A nanobody against the sulfurtransferase subunit TusB

The target is TusB, a sulfurtransferase complex subunit from Gammaproteobacteria, with the sequence MVLHHLYGQQQLADCLALVGANDTLLIMDAGLLEVAGDALSALPCAVMLLNDTEFYGTDHSGPPVIDTSGWLELVCQHPHSMSWT

The starting binder is a nanobody with the sequence QVQLVESGGGLVQAGGSLRLSCAASGYTSSIFDMGWFRQAPGKEREGVAAMFSIIGRLLYADSVKGRFTISRDKGKNTVYLQMDSLKPEDTATYYCAATVLSSSGLGEAHWGQGTQVTVSS

The predicted pose of the binder on its target:
Amino acid sequence: MVLHHLYGQQQLADCLALVGANDTLLIMDAGLLEVAGDALSALPCAVMLLNDTEFYGTDHSGPPVIDTSGWLELVCQHPHSMSWT
Amino acid sequence: QVQLVESGGGLVQAGGSLRLSCAASGYTSSIFDMGWFRQAPGKEREGVAAMFSIIGRLLYADSVKGRFTISRDKGKNTVYLQMDSLKPEDTATYYCAATVLSSSGLGEAHWGQGTQVTVSS
Repeated sequence: MVLHHLYGQQQLADCLALVGANDTLLIMDAGLLEVAGDALSALPCAVMLLNDTEFYGTDHSGPPVIDTSGWLELVCQHPHSMSWT
Repeated sequence: QVQLVESGGGLVQAGGSLRLSCAASGYTSSIFDMGWFRQAPGKEREGVAAMFSIIGRLLYADSVKGRFTISRDKGKNTVYLQMDSLKPEDTATYYCAATVLSSSGLGEAHWGQGTQVTVSS
């Protein structure tokens, strides 16, 4: 089980190709939701967005948003992690 | 085996300050992402602060915003939590969690055994 932190789009395609069903993809910036587009909905794993202070809080079709406690729970659940820039 | 060791806890009066330290031992690689959580007896653990080093982003629980500051020593794998304006409600065992790069090239999640913070009224 791997916790993937997606920070940028440089390695986006490689990240999306590597994630497995027992992994979690954490999107580190809301701007990456638009860049990745529909590819996120096709992934076999859970996808979450790290809390963004500019998030509107209105109805959005994106992944669930997590805060500091949410991130810590993911860290506790995933013995390994990867970071993608 | 990599170990995270918290220190700096203790007894302090309300309004006081403490600085917690979290040091990685048995390893020389960089800590990528780090955070502090706390747990008081009979309560669920609560995330307190996190630092995401690649993007330089900091997150804090609402209950500690403006009072606590997470930081990192540039030359060492040591993370700090500066706690100011402490309240009795901050009483808990504080744990750090971090991702440390393993020999396999993957980040490995580690957390320490905790340090006690007690804030008296």

The site spans a target helix bearing Trp71, Leu72, Val75 and Cys76, strand residues including His5, Leu50 and His80 to Ser83, and loop residues including Tyr7 and Met28. All three of the binder's CDR loops meet it, as does part of the framework. Numbering is sequential along each chain and follows no antibody scheme. Structures and binding changes alike are computed, and none is measured. Each round alters the incumbent, the best design so far, and is judged against it.

Were the binder to take on Asp33Ala, the predicted result would be a loss of binding. Asp33, in CDR1, hydrogen-bonds to the target's Tyr7 and lies against its Trp71. The variant cannot be placed with confidence, but a methyl side chain could not make that bond, which may account for the loss.

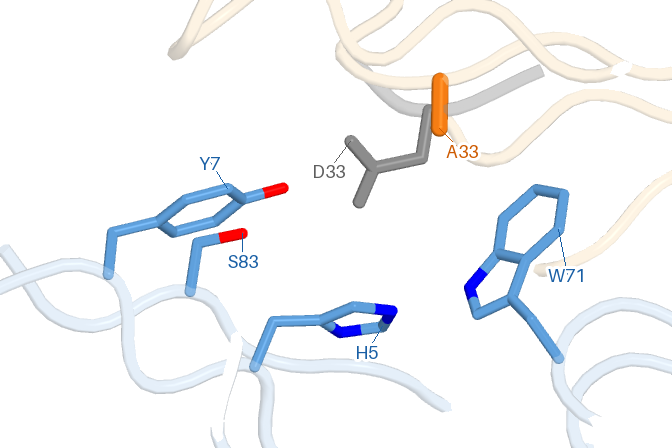
Asp33Ala near the target's His5, Tyr7, Trp71 and Ser83, with the old side chain gray, the new one orange and target residues blue. These views use one predicted model apiece and draw its polar contacts as dashes; the text goes by what most predictions agree on, which may be fewer bonds.

If Asp33Tyr is introduced, the computed verdict is impairment, again without a reliable structure. Tyrosine can hydrogen-bond, but its hydroxyl sits at the far end of a rigid ring. It is probably a poor replacement for a compact carboxylate beside the target's Tyr7 and Trp71.

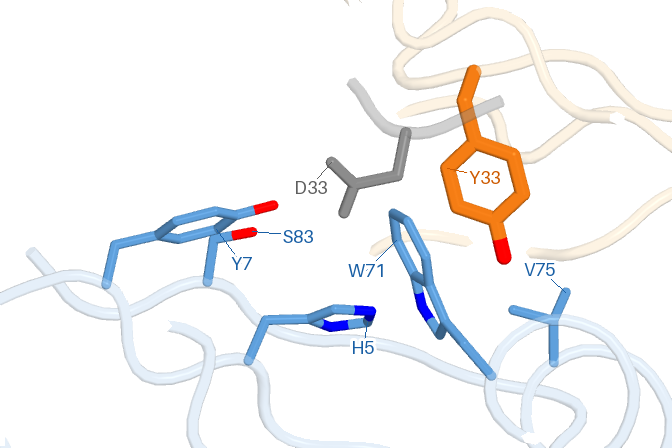
Asp33Tyr with the target's His5, Tyr7, Trp71, Val75 and Ser83.

Following Phe52Trp/Ile55Gln/Leu106Asn, the target is predicted to be bound far worse than by the incumbent. In CDR2, Phe52 rests on the target's Met28, Leu50 and Trp71, and Ile55 on its Tyr7. In CDR3, Leu106 lies against the target's His80 and Met82. The substitutions enlarge the ring and turn the aliphatic side chains polar. Any of these could spoil nonpolar packing, and no dependable model emerges to distinguish them.

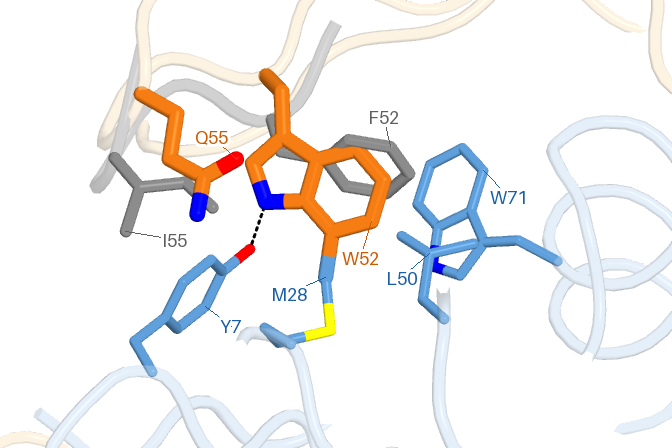
Phe52Trp and Ile55Gln with the target's Tyr7, Met28, Leu50 and Trp71.

In the predictions, Gly107Arg appears to compromise binding. Gly107, in CDR3, forms a main-chain hydrogen bond with the backbone of the target's Ser81. Such pairing brings two chains close together, and glycine allows backbone shapes that other residues resist. The variant's placement is uncertain, but a long, charged side chain may disturb this arrangement.

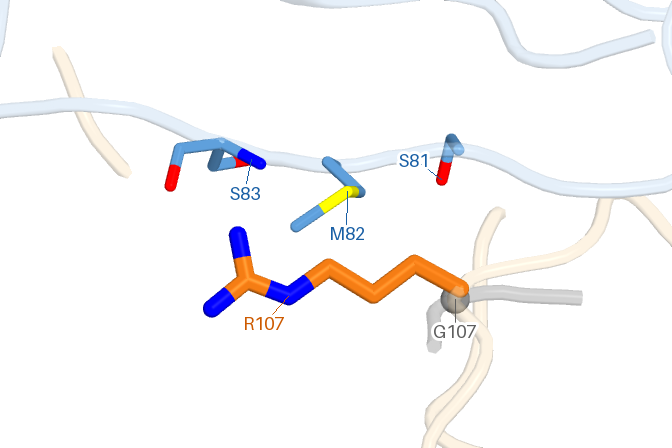
Gly107Arg laid onto the earlier design's pose, with the target's Ser81, Met82 and Ser83.

With Gly107Leu, the expected result is likewise a loss of binding, and the complex is not confidently modelled. Leucine is neutral, so charge cannot explain both results at this position. Added bulk or reduced backbone freedom beside the target's Ser81 would fit both.

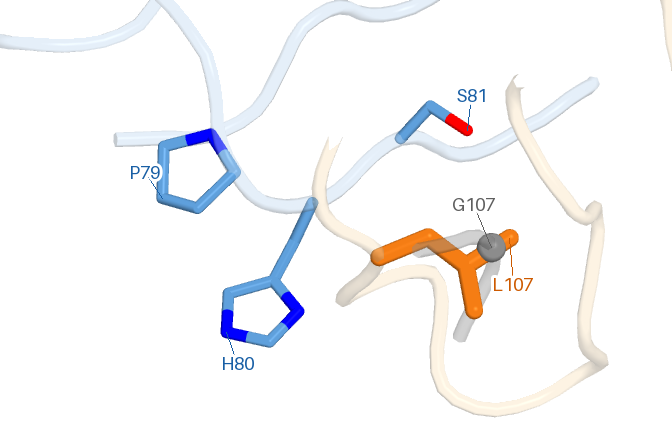
Gly107Leu laid onto the earlier design's pose, with the target's Pro79, His80 and Ser81.

If Gly35Glu/Ile55Val/Gly107Lys is introduced, the predicted verdict is severe impairment. The binder's Gly35, in CDR1, only grazes the target's Trp71, and glutamate brings bulk and charge there. Valine shortens the side chain that meets the target's Tyr7, while lysine replaces the glycine paired with its Ser81. No trustworthy structure results, and the loss belongs to the set as a whole.

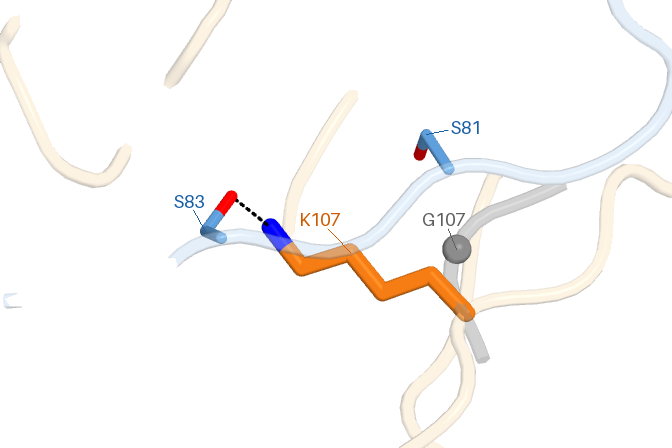
Gly107Lys with the target's Ser81 and Ser83.

Following Phe52Asp, modelled binding is far worse than the incumbent's, and the binder finds no settled position. The phenyl ring covers a largely nonpolar patch formed by the target's Met28, Leu50 and Trp71. Aspartate would cover less of it and bring a charge that is costly to remove from water.

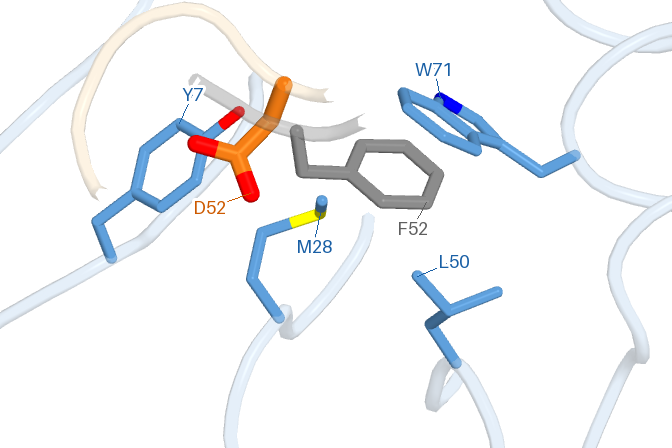
Phe52Asp with the target's Tyr7, Met28, Leu50 and Trp71.

By computation, Leu59Arg/Leu106Gly/Glu108Gly appears to compromise binding greatly. Leu59, in CDR2, leans on the target's Leu50, and arginine makes that position charged. The glycines remove the packing of Leu106 on the target's His80 and Met82 and of Glu108 on the same histidine, and may also loosen CDR3. The new geometry is unresolved, and no single substitution can be blamed.

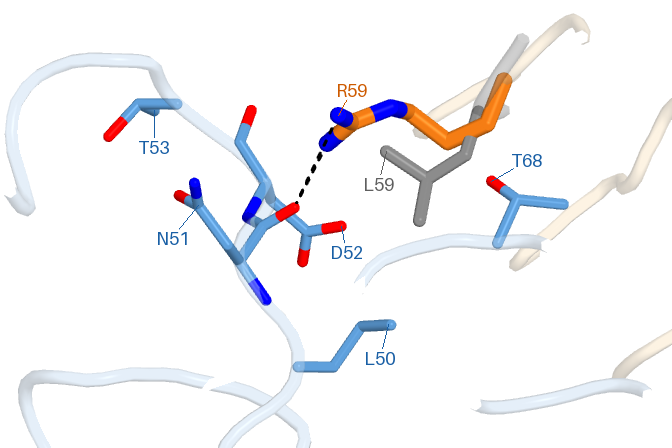
Leu59Arg with the target's Leu50, Asn51, Asp52, Thr53 and Thr68.

Were the binder to take on Phe52Val, a large loss of binding would be expected. Valine is nonpolar, so hydrophobicity alone seems insufficient here. Although the model offers no firm placement, this short side chain is unlikely to span the target's Met28, Leu50 and Trp71 as the ring does.

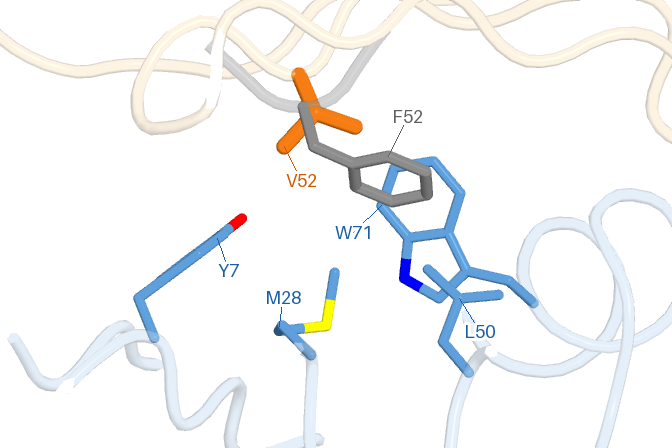
Phe52Val with the target's Tyr7, Met28, Leu50 and Trp71.

If Phe52Ile is introduced, the computed verdict is again severe impairment, with no credible pose. One carbon more than valine does not restore what phenylalanine provides. Together, the single substitutions at this position suggest that the patch beside the target's Trp71 needs the reach and flat face of a ring.

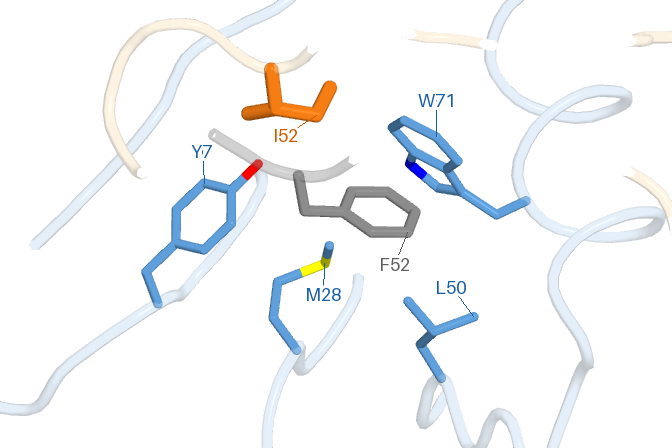
Phe52Ile with the target's Tyr7, Met28, Leu50 and Trp71.

Following Gly35Arg, the target is expected to be bound far worse than by the incumbent. The glycine makes only glancing contact with the target's Trp71, yet a light contact need not mean spare room. Arginine may crowd the target helix or bury a charge against it, though the structure is too uncertain to tell. The starting design remains the incumbent.

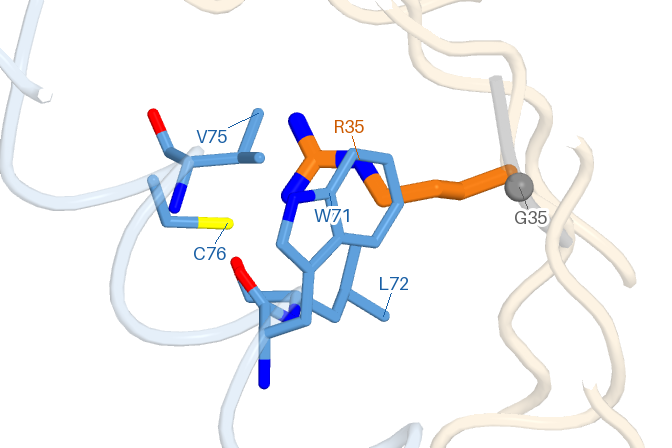
Gly35Arg laid onto the earlier design's pose, with the target's Trp71, Leu72, Val75 and Cys76.

In the model, Asp33Glu appears to boost binding greatly. Glutamate keeps the hydrogen bond to the target's Tyr7 and the contact with Trp71. It adds a hydrogen bond to Ser83 and packs against His5 and Tyr7. Elsewhere, the binder's Arg57 comes to rest on the target's Asp52. The extra methylene probably carries the carboxylate far enough to bridge the tyrosine and serine hydroxyls, an arrangement that neither alanine nor tyrosine would reproduce. This variant becomes the incumbent.

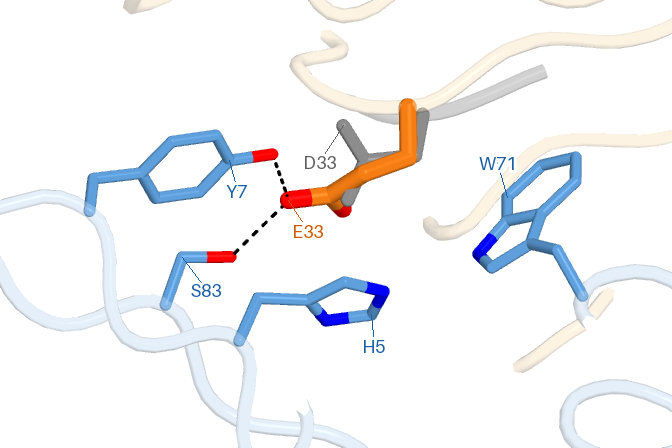
Asp33Glu with the target's His5, Tyr7, Trp71 and Ser83.

Were this incumbent to take on Ile54Leu/Leu59Phe/Thr99Asp, the predicted result would be a large loss of binding. In CDR2, Ile54 sits on the target's Tyr7 and Thr85, and Leu59 now meets its Leu50 and Thr68. Thr99, in CDR3, just brushes the target's Ser81. The set reshapes both nonpolar side chains and adds a negative charge at the edge of the contact. With no secure model of the variant, the cause stays open.

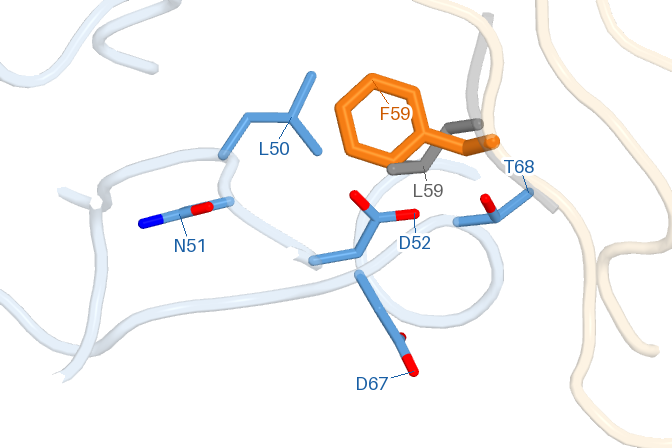
Leu59Phe with the target's Leu50, Asn51, Asp52, Asp67 and Thr68.

If Phe32Tyr/Glu33Asp/Ala109Tyr is introduced, the modelled verdict is impairment. In CDR1, Phe32 lies on the target's Ser83, whereas Tyr32 has no lasting contact. Asp33 retains the bond to the target's Tyr7 and the contact with Trp71, but no longer reaches His5 or Ser83. In CDR3, Ala109 skims the target's Val75 and Pro79, while Tyr109 hydrogen-bonds to His5 and packs on Val75 and Ser81. The salt bridge from the binder's Arg45 to the target's Glu73 also disappears. Undoing the glutamate is a plausible cause, given its effect alone, but the other substitutions may contribute.

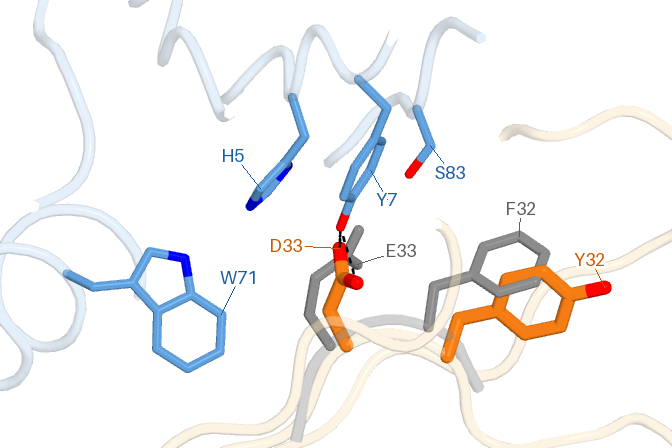
Glu33Asp and Phe32Tyr with the target's His5, Tyr7, Trp71 and Ser83.

Following Leu106Ile, predicted binding is worse than the incumbent's. Leucine touches the target's His80 and Met82, whereas isoleucine keeps Met82 and exchanges His80 for Trp84. The side chains are isomers, so the loss probably reflects shape, with branching next to the backbone suiting this stretch of strand less well.

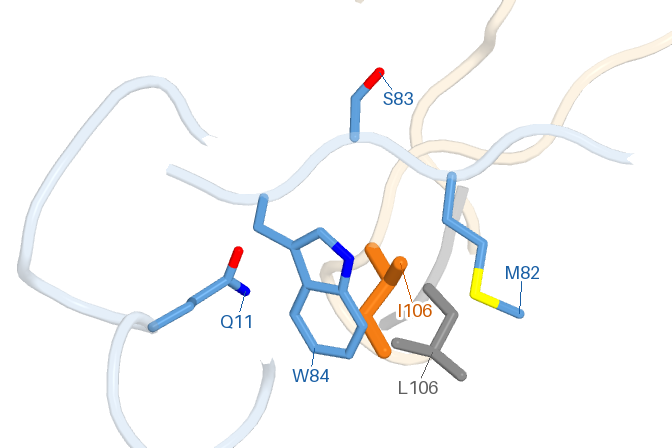
Leu106Ile, with the old binder laid onto the new pose, beside the target's Gln11, Met82, Ser83 and Trp84.

According to the predictions, Phe32Asn appears to boost binding. The phenylalanine packs on the target's Ser83, while asparagine only lightly touches Ser83 and Tyr7, so the contacts do not explain the gain. A small polar residue may suit the conformation of CDR1 better, but that is conjecture. The substitution joins Glu33 in the incumbent.

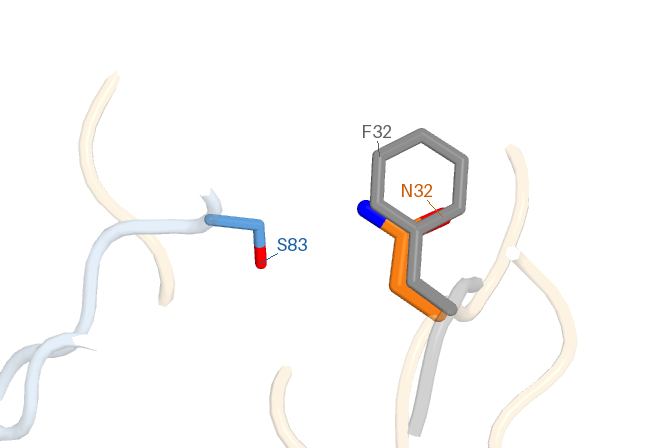
Phe32Asn with the target's Ser83.

Were the binder to take on Ala109Ser, essentially no change in binding would be expected. In this incumbent, Ala109 touches the target's Val75 and makes a main-chain hydrogen bond with its Pro79. Serine keeps both, packs on Pro79, and adds hydrogen bonds to the backbone of Val75 and His78. These may merely repay the cost of taking a hydroxyl out of water. Alanine is retained.

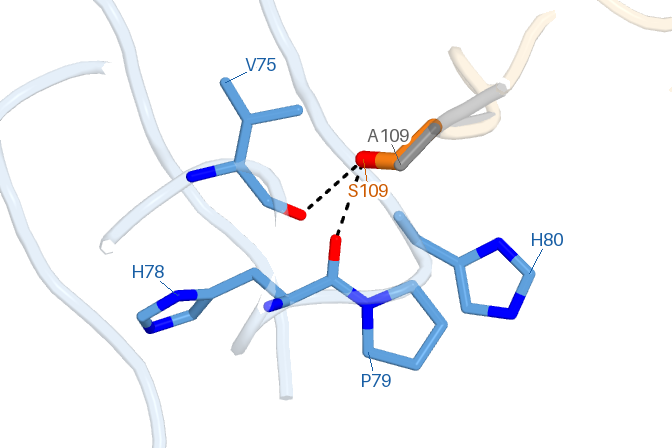
Ala109Ser with the target's Val75, His78, Pro79 and His80.

If Leu58Thr/Thr99Tyr/Gly105Pro is introduced, the computed verdict is improvement. Position 58, in CDR2, has no persistent target contact with either residue. In CDR3, Gly105 likewise has none, while Pro105 grazes the target's Ser81 and Met82 and may stiffen the loop. Thr99 packs only on the target's Ser81, but Tyr99 also lies against Leu3, His5, Trp71, Val75 and His80, and hydrogen-bonds to the backbone of His78. An aromatic ring with a polar tip suits such a mixed surface between helix and strands.

Elsewhere, the binder's Gly47 gains a backbone hydrogen bond to the target's Thr68, and its Trp111 gains contact with the target's Val75. The binder's Arg45 leaves the target's Cys76, and its Arg57 loses a salt bridge to the target's Asp52. The tyrosine is the likeliest source of the gain, but it is never tested alone. All three substitutions are carried forward.

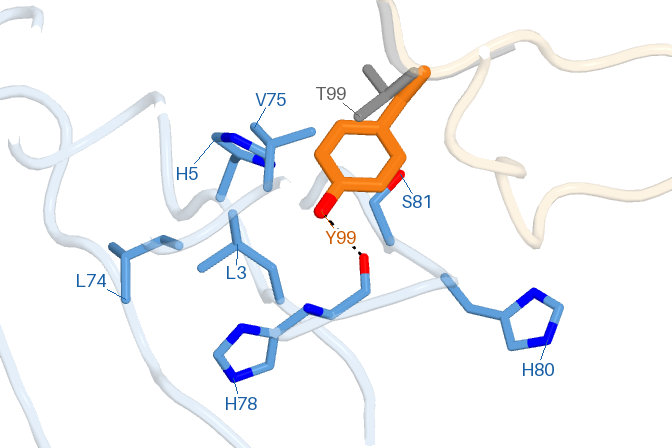
Thr99Tyr with the target's Leu3, His5, Leu74, Val75, His78, His80 and Ser81.

The best design overall carries Phe32Asn/Asp33Glu/Leu58Thr/Thr99Tyr/Gly105Pro. Its interface is confidently modelled, and it is predicted to bind far better than the starting nanobody. Its sequence is QVQLVESGGGLVQAGGSLRLSCAASGYTSSINEMGWFRQAPGKEREGVAAMFSIIGRTLYADSVKGRFTISRDKGKNTVYLQMDSLKPEDTATYYCAAYVLSSSPLGEAHWGQGTQVTVSS

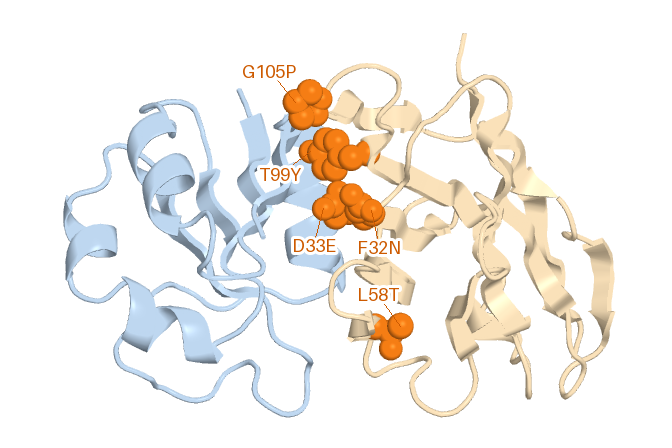
The whole final complex, with the target pale blue, the binder pale orange and the side chains that differ from the start as orange spheres.

The predictions favor a binder that surrounds the target's Trp71 with well-fitted side chains. They favor phenylalanine at binder position 52, covering the target's Met28, Leu50 and Trp71, and glutamate at 33, long enough to link its Tyr7 and Ser83. Leucine is preferred to isoleucine at 106, beside the target's His80 and Met82, and glycine is preferred at 35 and at 107, where the backbones pair. Asparagine does better than phenylalanine at 32, while alanine and serine serve about equally at 109. Tyrosine at 99, between helix and strands, is supported only together with Thr58 and Pro105. The binder's Ile54, Ile55 and Leu59 supply nonpolar contacts throughout, though none is varied alone, and its framework residues Phe37 and Trp111 cover the target helix.

The predictions disfavor smaller aliphatic or acidic residues at binder position 52, alanine or tyrosine at 33, and bulky replacements for Gly35 and Gly107. Added hydrogen bonds do not by themselves ensure a predicted gain against this target, where the reach and shape of a side chain appear to matter as much as its chemical class.